# Substitutions in a nanobody against a Burkholderiales DUF1272 protein

Target, a DUF1272 domain-containing protein from Burkholderiales: MQLSPERNAMLELRPSCEHCAKPLPPHAADARICSYECTFCAACAEQLLQDVCPNCGGGFVPRPIRPARDWKNGNYLGNDPARTEPKYRPVDLAAHAGLVARLRNVPPQER

Starting nanobody, numbered sequentially along the chain: DVQLVESGGGLVQPGGSLRLSCAASESISSFELVAWYRQGPGEQRELVAVIYRYAGTQYADSVKGRFTISRDNAKNMVYLLMSNLRPEDTAVYYCNRNARGPWGQGTQVTVSS

Folding the sequences together gives this model.
Amino acid sequence: MQLSPERNAMLELRPSCEHCAKPLPPHAADARICSYECTFCAACAEQLLQDVCPNCGGGFVPRPIRPARDWKNGNYLGNDPARTEPKYRPVDLAAHAGLVARLRNVPPQER
Amino acid sequence: DVQLVESGGGLVQPGGSLRLSCAASESISSFELVAWYRQGPGEQRELVAVIYRYAGTQYADSVKGRFTISRDNAKNMVYLLMSNLRPEDTAVYYCNRNARGPWGQGTQVTVSS
């Protein structure tokens, strides 16, 4: 008997900015992720978080696009949809400022 | 290049109220956020309040319940209404969209002790 597929180790497409709740559908050009997949809009990541992830201290990169059509091998949103449940965890920006100050002069690759 | 200009500062007694204004050089309806920061004498600049396009408002713990940030898209203005002011609220106040700057001249608020 075949069990339901398990979705381990696949990039989780979160539906909104974890700080400000801005919608970030899979095609959004302004979604940013850290290495632990914390997801923020570009405005929050750059303007408030100052390119420092509040959960790990690492940097952010643009979130890759998962295709809307099956261009190859069934690897698309039709088979592997985005998450629908928002993860809303507003950052404590006062506490985050301390982390930013510690890392301000440390390039992301040296952190 | 959007300019944000602060105004409305002044001298006020403890317990008093003051409304700061942040005038934008272009439409604010598309801004993802606007924030007020302050810097007291000999202190580092700190976040006071943020108004978001999508998530409402956020306040520093030290000002919650006393300060209210708001926006008026028709006038391209963001406001900070400060009530029940205390001497520790004395600072230069700045509005900005980016925590890294650049910073304007700010507006001085002085609460007499």
């Amino acid at each position: 008997m075949q069990l339901s597929p398990e979705r381990n180790a696949m990039l989780e497409l979160r539906p909104s900015c974890e700080h400000c709740a801005k919608p970030l559908p899979p095609h959004a050009a302004d979604a940013r992720i850290c290495s632990y997949e914390c997801t923020f809009c570009a405005a929050c990541a750059e303007q408030l978080l100052q390119d420092v992830c509040p959960n790990c201290g690492g940097g952010f990169v643009p979130r890759p696009i998962r295709p809307a059509r099956d261009w190859k091998n069934g690897n698309y949103l039709g088979n592997d949809p985005a998450r629908t449940e928002p993860k809303y965890r507003p950052v404590d920006l006062a506490a985050h400022a301390g982390l930013v100050a510690r890392l301000r002069n440390v390039p992301p690759q040296e952190r | 290049d959007v300019q944000l200009v602060e105004s409305g500062g002044g001298l006020v007694q403890p317990g008093g109220s003051l409304r700061l204004s942040c005038a934008a050089s272009e439409s604010i309806s598309s801004f993802e956020l606007v924030a007020w920061y302050r810097q007291g004498p000999g202190e580092q600049r700190e976040l006071v309040a943020v108004i978001y396009r999508y998530a409402g408002t956020q306040y520093a713990d030290s000002v919650k319940g006393r300060f209210t940030i708001s926006r008026d898209n028709a006038k391209n203005m963001v406001y900070l209404l400060m009530s029940n002011l205390r001497p520790e609220d004395t600072a230069v106040y700045y509005c900005n969209r980016n925590a890294r700057g650049p910073w304007g001249q700010g507006t001085q608020v002085t609460v007499s002790s």

All structures and binding outcomes here are computer predictions, not measurements.

## 1. Glu32Ser/Tyr54Met

The binder's Glu32, in CDR1, formed a salt bridge with target Lys22 and touched Ala43, while its CDR2 residue Tyr54 lay against target Lys22 and Pro23. Predicted affinity fell when both were replaced, so the starting design stayed the running best. The variant could not be placed reliably on the target. Losing the charge pair, the ring or both may have been responsible.

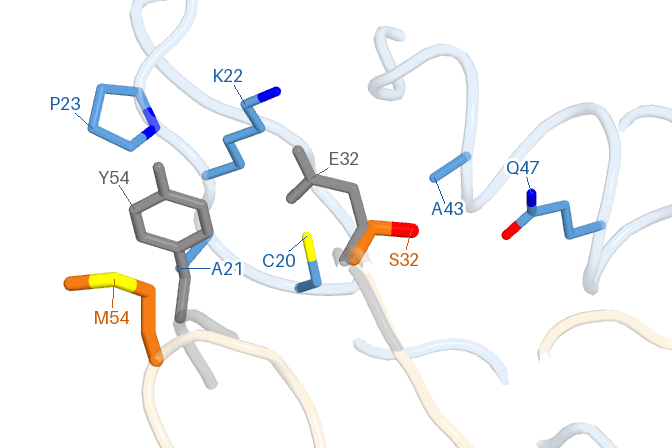
Glu32Ser/Tyr54Met overlaid on the earlier pose, with old side chains gray, new ones orange and target residues, including Lys22, Pro23 and Ala43, blue. Each close-up shows one of several predicted models, with close polar atoms joined by dashes; some don't hold up in repeat predictions, and the text doesn't count them.

## 2. Tyr54Trp/Ala55Ser

In CDR2, Tyr54 covered target Lys22 and Pro23, and its neighbor Ala55 shared a backbone hydrogen bond with target Cys20. The pair was predicted to stabilize the complex and was carried forward. Trp54 kept the same partners, and Ser55 hydrogen-bonded to the Cys20 backbone. A broader ring or an added hydroxyl could suit this target loop, but neither was tested alone.

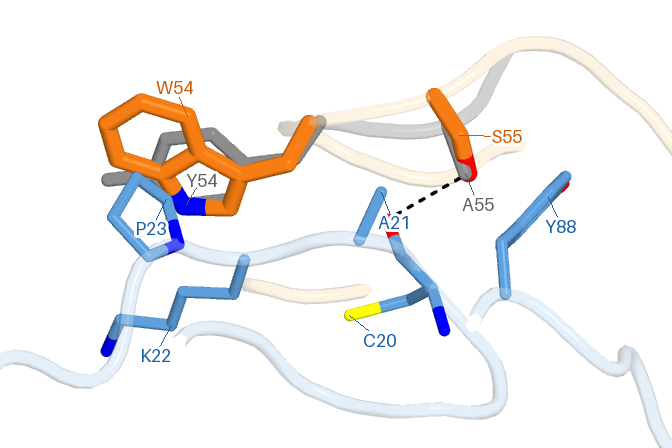
Tyr54Trp/Ala55Ser beside target Cys20, Lys22 and Pro23.

## 3. Gln58Ser

Gln58 of CDR2 hydrogen-bonded to the backbone of target Val91 and leaned on Leu93. Serine made a better predicted binder, which became the running best. Ser58 only grazed Leu93, so the contacts did not explain the gain.

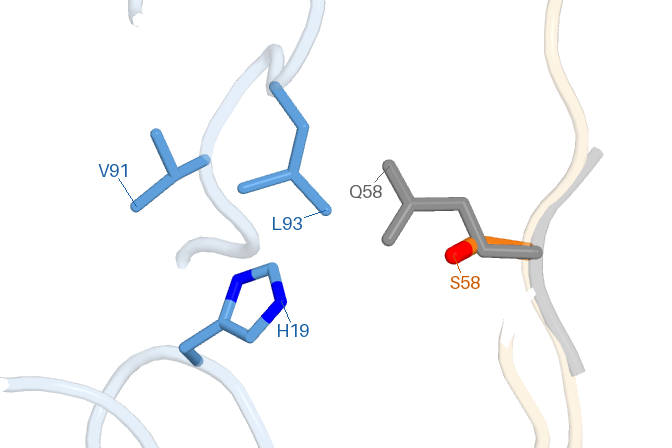
Gln58Ser near target Val91 and Leu93.

## 4. Leu33Phe

Leu33, in CDR1, sat against the target's helical residues Ala43 and Leu48. Predicted affinity rose, and the substitution was kept. Phe33 held both contacts and also reached target Gln47, suggesting that the larger, flat nonpolar side chain covered the helical surface more fully.

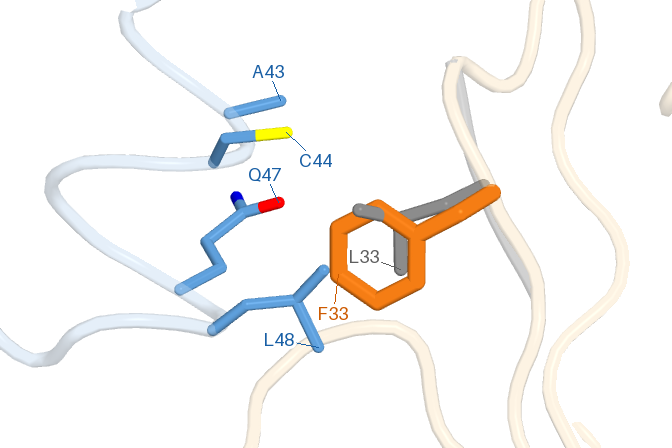
Leu33Phe with target Ala43, Gln47 and Leu48.

## 5. Arg97Asn/Arg100Tyr

In CDR3, Arg97 brushed target Gln47, while the binder's Arg100 paired with target Asp51, hydrogen-bonded to the Glu46 backbone and touched Gln50. Replacing both arginines was predicted to destabilize the complex severely, and they were retained. No trustworthy binding geometry emerged. The broken salt bridge was a plausible cause, though Arg97 may also have mattered.

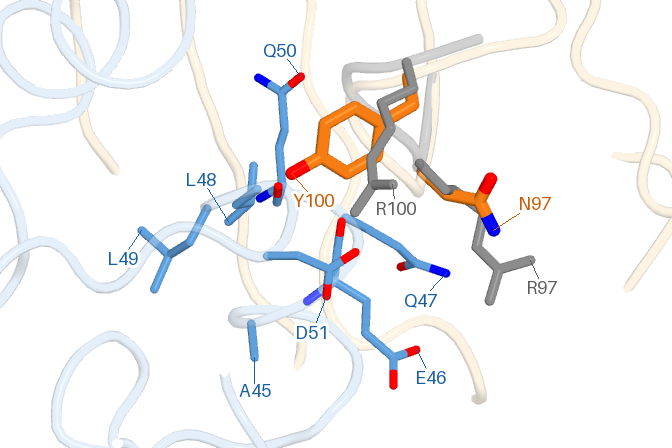
Arg97Asn/Arg100Tyr overlaid on the earlier pose near target Glu46, Gln47 and Asp51.

## 6. Tyr52Phe

Tyr52 of CDR2 hydrogen-bonded to target His19 and nestled against His19, Cys20 and Leu48. The variant was a much poorer predicted binder and was dropped. Phe52 preserved the packing but not the hydrogen bond, and binder Ala99 lost its backbone bond to target Gln47. Since only a hydroxyl was removed, its bond to His19 probably helped anchor the interface.

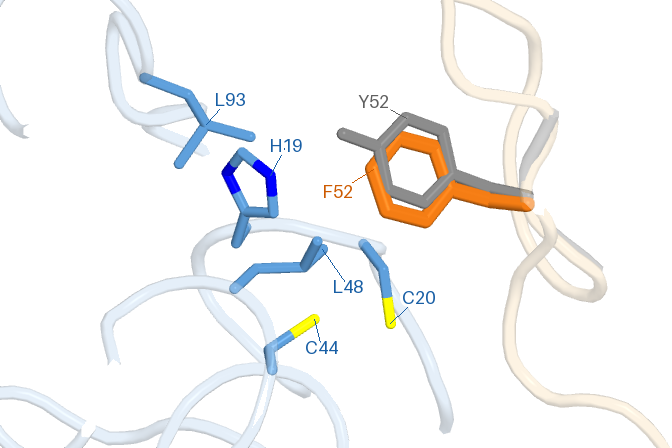
Tyr52Phe among target His19, Cys20 and Leu48.

## 7. Phe33Lys/Ser55Thr

The binder's Phe33 covered target Ala43, Gln47 and Leu48, and its Ser55 bonded to the backbone of target Cys20. Predicted affinity fell steeply, leaving the running best unchanged. The new contacts were uncertain. A charge on a largely nonpolar patch could be costly, as could threonine's extra methyl near the target backbone.

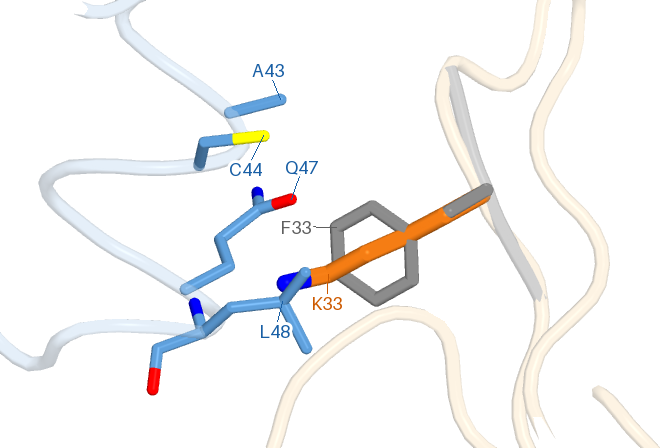
Phe33Lys overlaid on the earlier pose beside target Ala43, Gln47 and Leu48.

## 8. Tyr52Arg

Arginine replaced the binder tyrosine that bonded to target His19 and touched Cys20 and Leu48. This was predicted to destabilize the complex greatly and was not kept. The model found no dependable placement. Arginine can donate hydrogen bonds, but its flexible, charged side chain probably could not stand in for a hydroxyl held on a rigid ring.

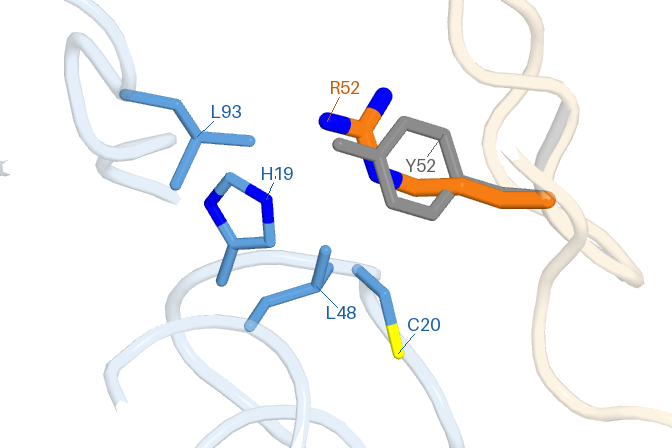
Tyr52Arg overlaid on the earlier pose near target His19, Cys20 and Leu48.

## 9. Ser55Leu

Binder Ser55 hydrogen-bonded to the backbone of target Cys20. Leucine gave a far poorer predicted binder, so serine stayed. Leu55 touched target Ala21 and Tyr88 but lacked the bond, and binder Tyr52 lost contact with target Leu48. The extra bulk may have shifted CDR2 out of position.

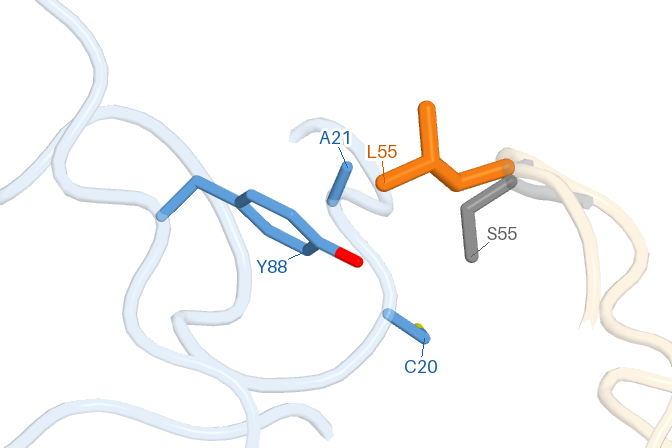
Ser55Leu with target Cys20, Ala21 and Tyr88.

## 10. Glu32Leu/Tyr52Gln

Binder Glu32 paired with target Lys22 and touched Ala43, though it lay near the similarly charged Asp30. Binder Tyr52 engaged target His19, Cys20 and Leu48. With both replaced, predicted affinity fell sharply and the variant was discarded. Its position on the target was unresolved. Given the single substitutions at 52, losing the tyrosine could have been enough.

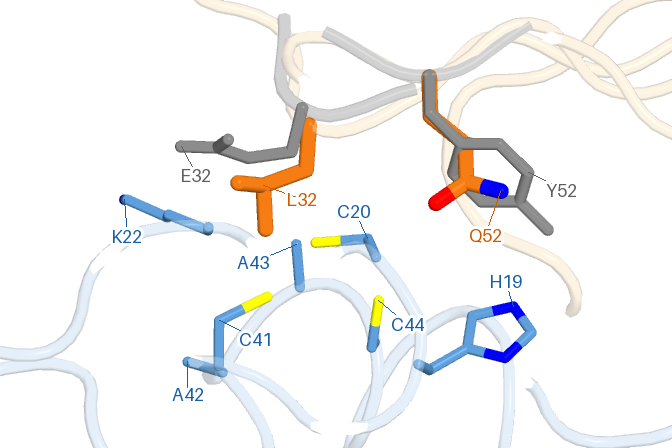
Glu32Leu/Tyr52Gln overlaid on the earlier pose near target His19, Lys22 and Ala43.

## 11. Phe33Thr/Arg100His

The binder's Phe33 rested on target Ala43, Gln47 and Leu48, while its Arg100 held target Asp51 and the Glu46 backbone. The result was a much poorer predicted binder, and the running best stood. No reliable structure was obtained. Threonine offers less nonpolar surface, and histidine is shorter than arginine and mostly neutral, so either could have contributed.

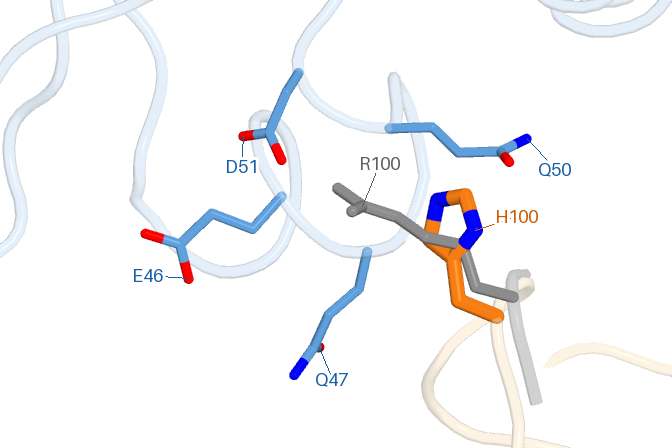
Arg100His overlaid on the earlier pose beside target Glu46, Gln50 and Asp51.

## 12. Asn98Met/Ala99Val

Both CDR3 residues met target Gln47, Asn98 through packing and Ala99 through a backbone hydrogen bond. Ala99 also touched target Gln50. Together the substitutions were predicted to stabilize the complex, and both joined the running best.

Met98 stayed against Gln47, and Val99 kept alanine's contacts while adding packing on Gln47. Elsewhere, binder Glu32 no longer packed against target Lys22, nor binder Arg100 against target Gln50, but both salt bridges survived. More nonpolar surface around Gln47 may explain the gain, which could not be assigned to either substitution alone.

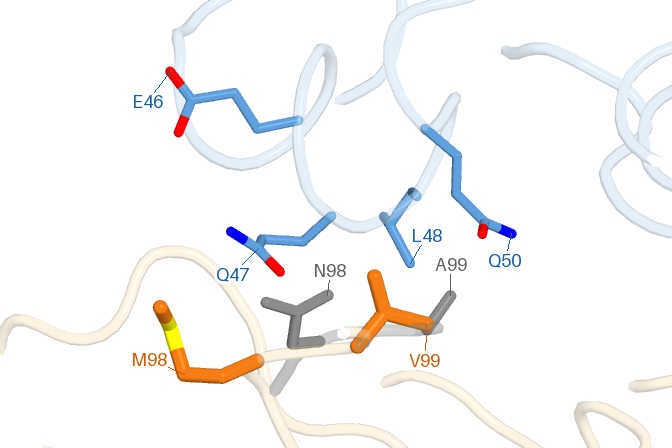
Asn98Met/Ala99Val beside target Gln47 and Gln50.

## 13. Phe33Trp/Val99Gly

Binder Phe33 lay across target Ala43, Gln47 and Leu48, and binder Val99 contacted target Gln47 and Gln50. Predicted affinity fell far below that of the running best, and neither change was kept. The binding arrangement was uncertain. Glycine may have loosened CDR3 while the larger ring crowded the same region.

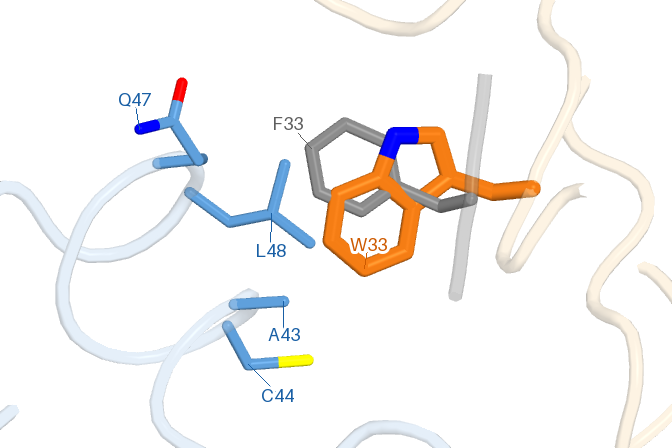
Phe33Trp near target Ala43, Gln47 and Leu48.

## 14. Glu32Asn/Phe33Gln

In CDR1, Glu32 supplied the salt bridge to target Lys22, and the adjacent Phe33 covered target Ala43, Gln47 and Leu48. The two amides were predicted to destabilize the complex badly and were rejected. No credible placement emerged, perhaps because a charge pair and nonpolar packing were removed together.

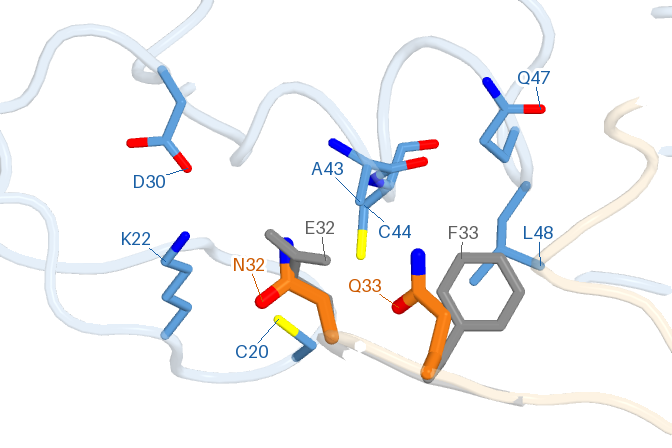
Glu32Asn/Phe33Gln overlaid on the earlier pose near target Lys22, Ala43 and Leu48.

## 15. Phe33Trp

This time the binder's ring facing target Ala43, Gln47 and Leu48 was enlarged on its own. The variant was a poorer predicted binder, so Phe33 remained.

Trp33 touched the same residues, but other contacts shifted. The binder's Tyr52 and Val99 lost packing with target Leu48 and Gln50, respectively. Its Arg100 traded the bond to target Glu46 for bonds to Gln47 and Gln50, and its Glu32 regained packing on target Lys22. Tryptophan was probably too large to fit without disturbing its neighbors.

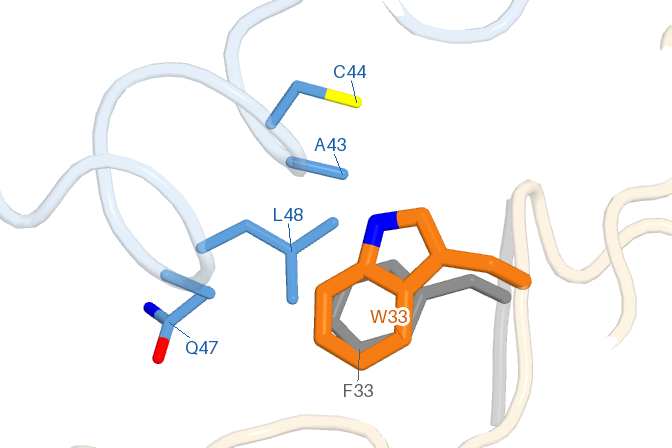
Phe33Trp with target Ala43, Cys44, Gln47 and Leu48.

## 16. Glu32Ile/Arg100Asn

The binder's Glu32 and Arg100 formed salt bridges with target Lys22 and Asp51, respectively. With neutral residues at both positions, predicted affinity fell heavily and the running best held. The complex could not be modelled with confidence. The result suggested that charge pairing mattered, without showing which bridge mattered more.

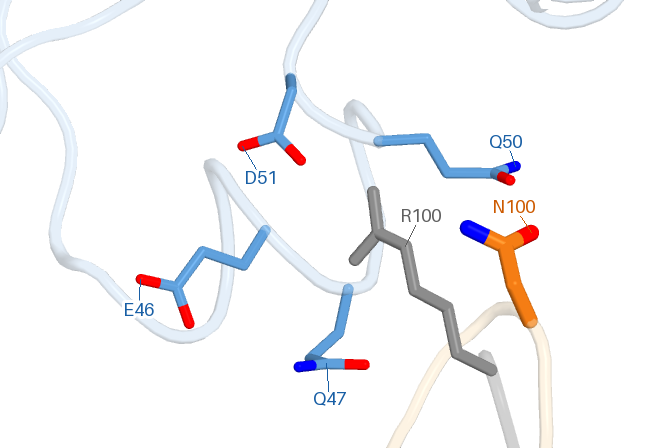
Arg100Asn overlaid on the earlier pose near target Glu46 and Asp51.

## 17. Phe33Tyr/Val99Ser

Binder Phe33 and Val99 both touched target Gln47, with the former also reaching Ala43 and Leu48 and the latter Gln50. The substitutions made a far poorer predicted binder and were not kept. Tyr33 lost contact with Ala43 and Ser99 with Gln50, although the serine added a hydrogen bond to the Gln47 backbone. That bond may not have repaid the lost packing and the cost of taking hydroxyls out of water.

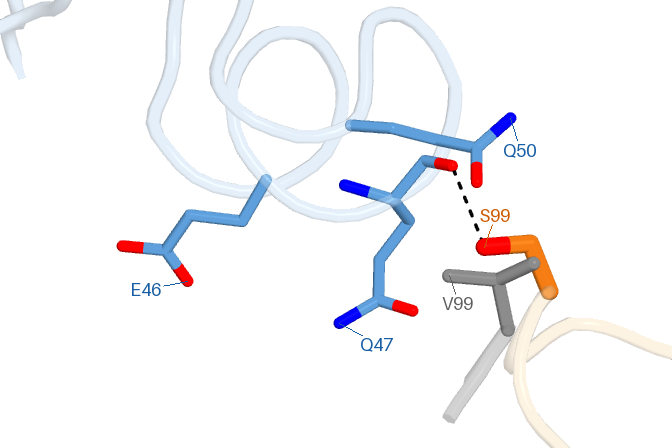
Val99Ser beside target Glu46, Gln47 and Gln50.

## What the predictions favor

The overall best design, from trial 12, carried Leu33Phe/Tyr54Trp/Ala55Ser/Gln58Ser/Asn98Met/Ala99Val. It was a far better predicted binder than the start, with a confidently modelled interface.

Its sequence: DVQLVESGGGLVQPGGSLRLSCAASESISSFEFVAWYRQGPGEQRELVAVIYRWSGTSYADSVKGRFTISRDNAKNMVYLLMSNLRPEDTAVYYCNRMVRGPWGQGTQVTVSS

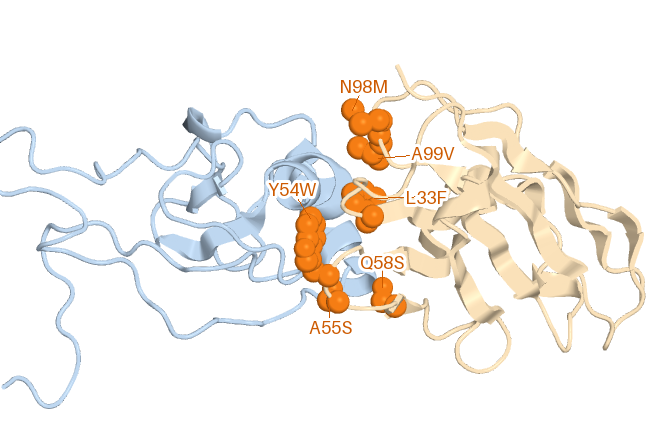
The final complex, with the target pale blue, the binder pale orange and side chains that differ from the start as orange spheres.

Against the target loop from His19 to Pro23, the predictions favor tyrosine at binder position 52, with its hydroxyl available to His19. They also favor a broad aromatic at 54 together with a small residue at 55 that can bond to the backbone of target Cys20. Serine is preferred to glutamine at binder position 58, for unclear reasons.

Against the target's helical Ala43, Gln47 and Leu48, they favor phenylalanine at binder position 33 over both leucine and tryptophan, accompanied by the nonpolar Met98/Val99 pair. The binder's Glu32 and Arg100 appear worth keeping opposite target Lys22 and Asp51, although neither was changed alone. Its framework residue Leu47 touched target Leu93 but went untested.

The clearest things to avoid in the binder are losing the Tyr52 hydroxyl and adding too much bulk at 55 or 33. Polar or charged residues at 33, and glycine or serine at 99, also look unfavorable, though that evidence came only from paired substitutions.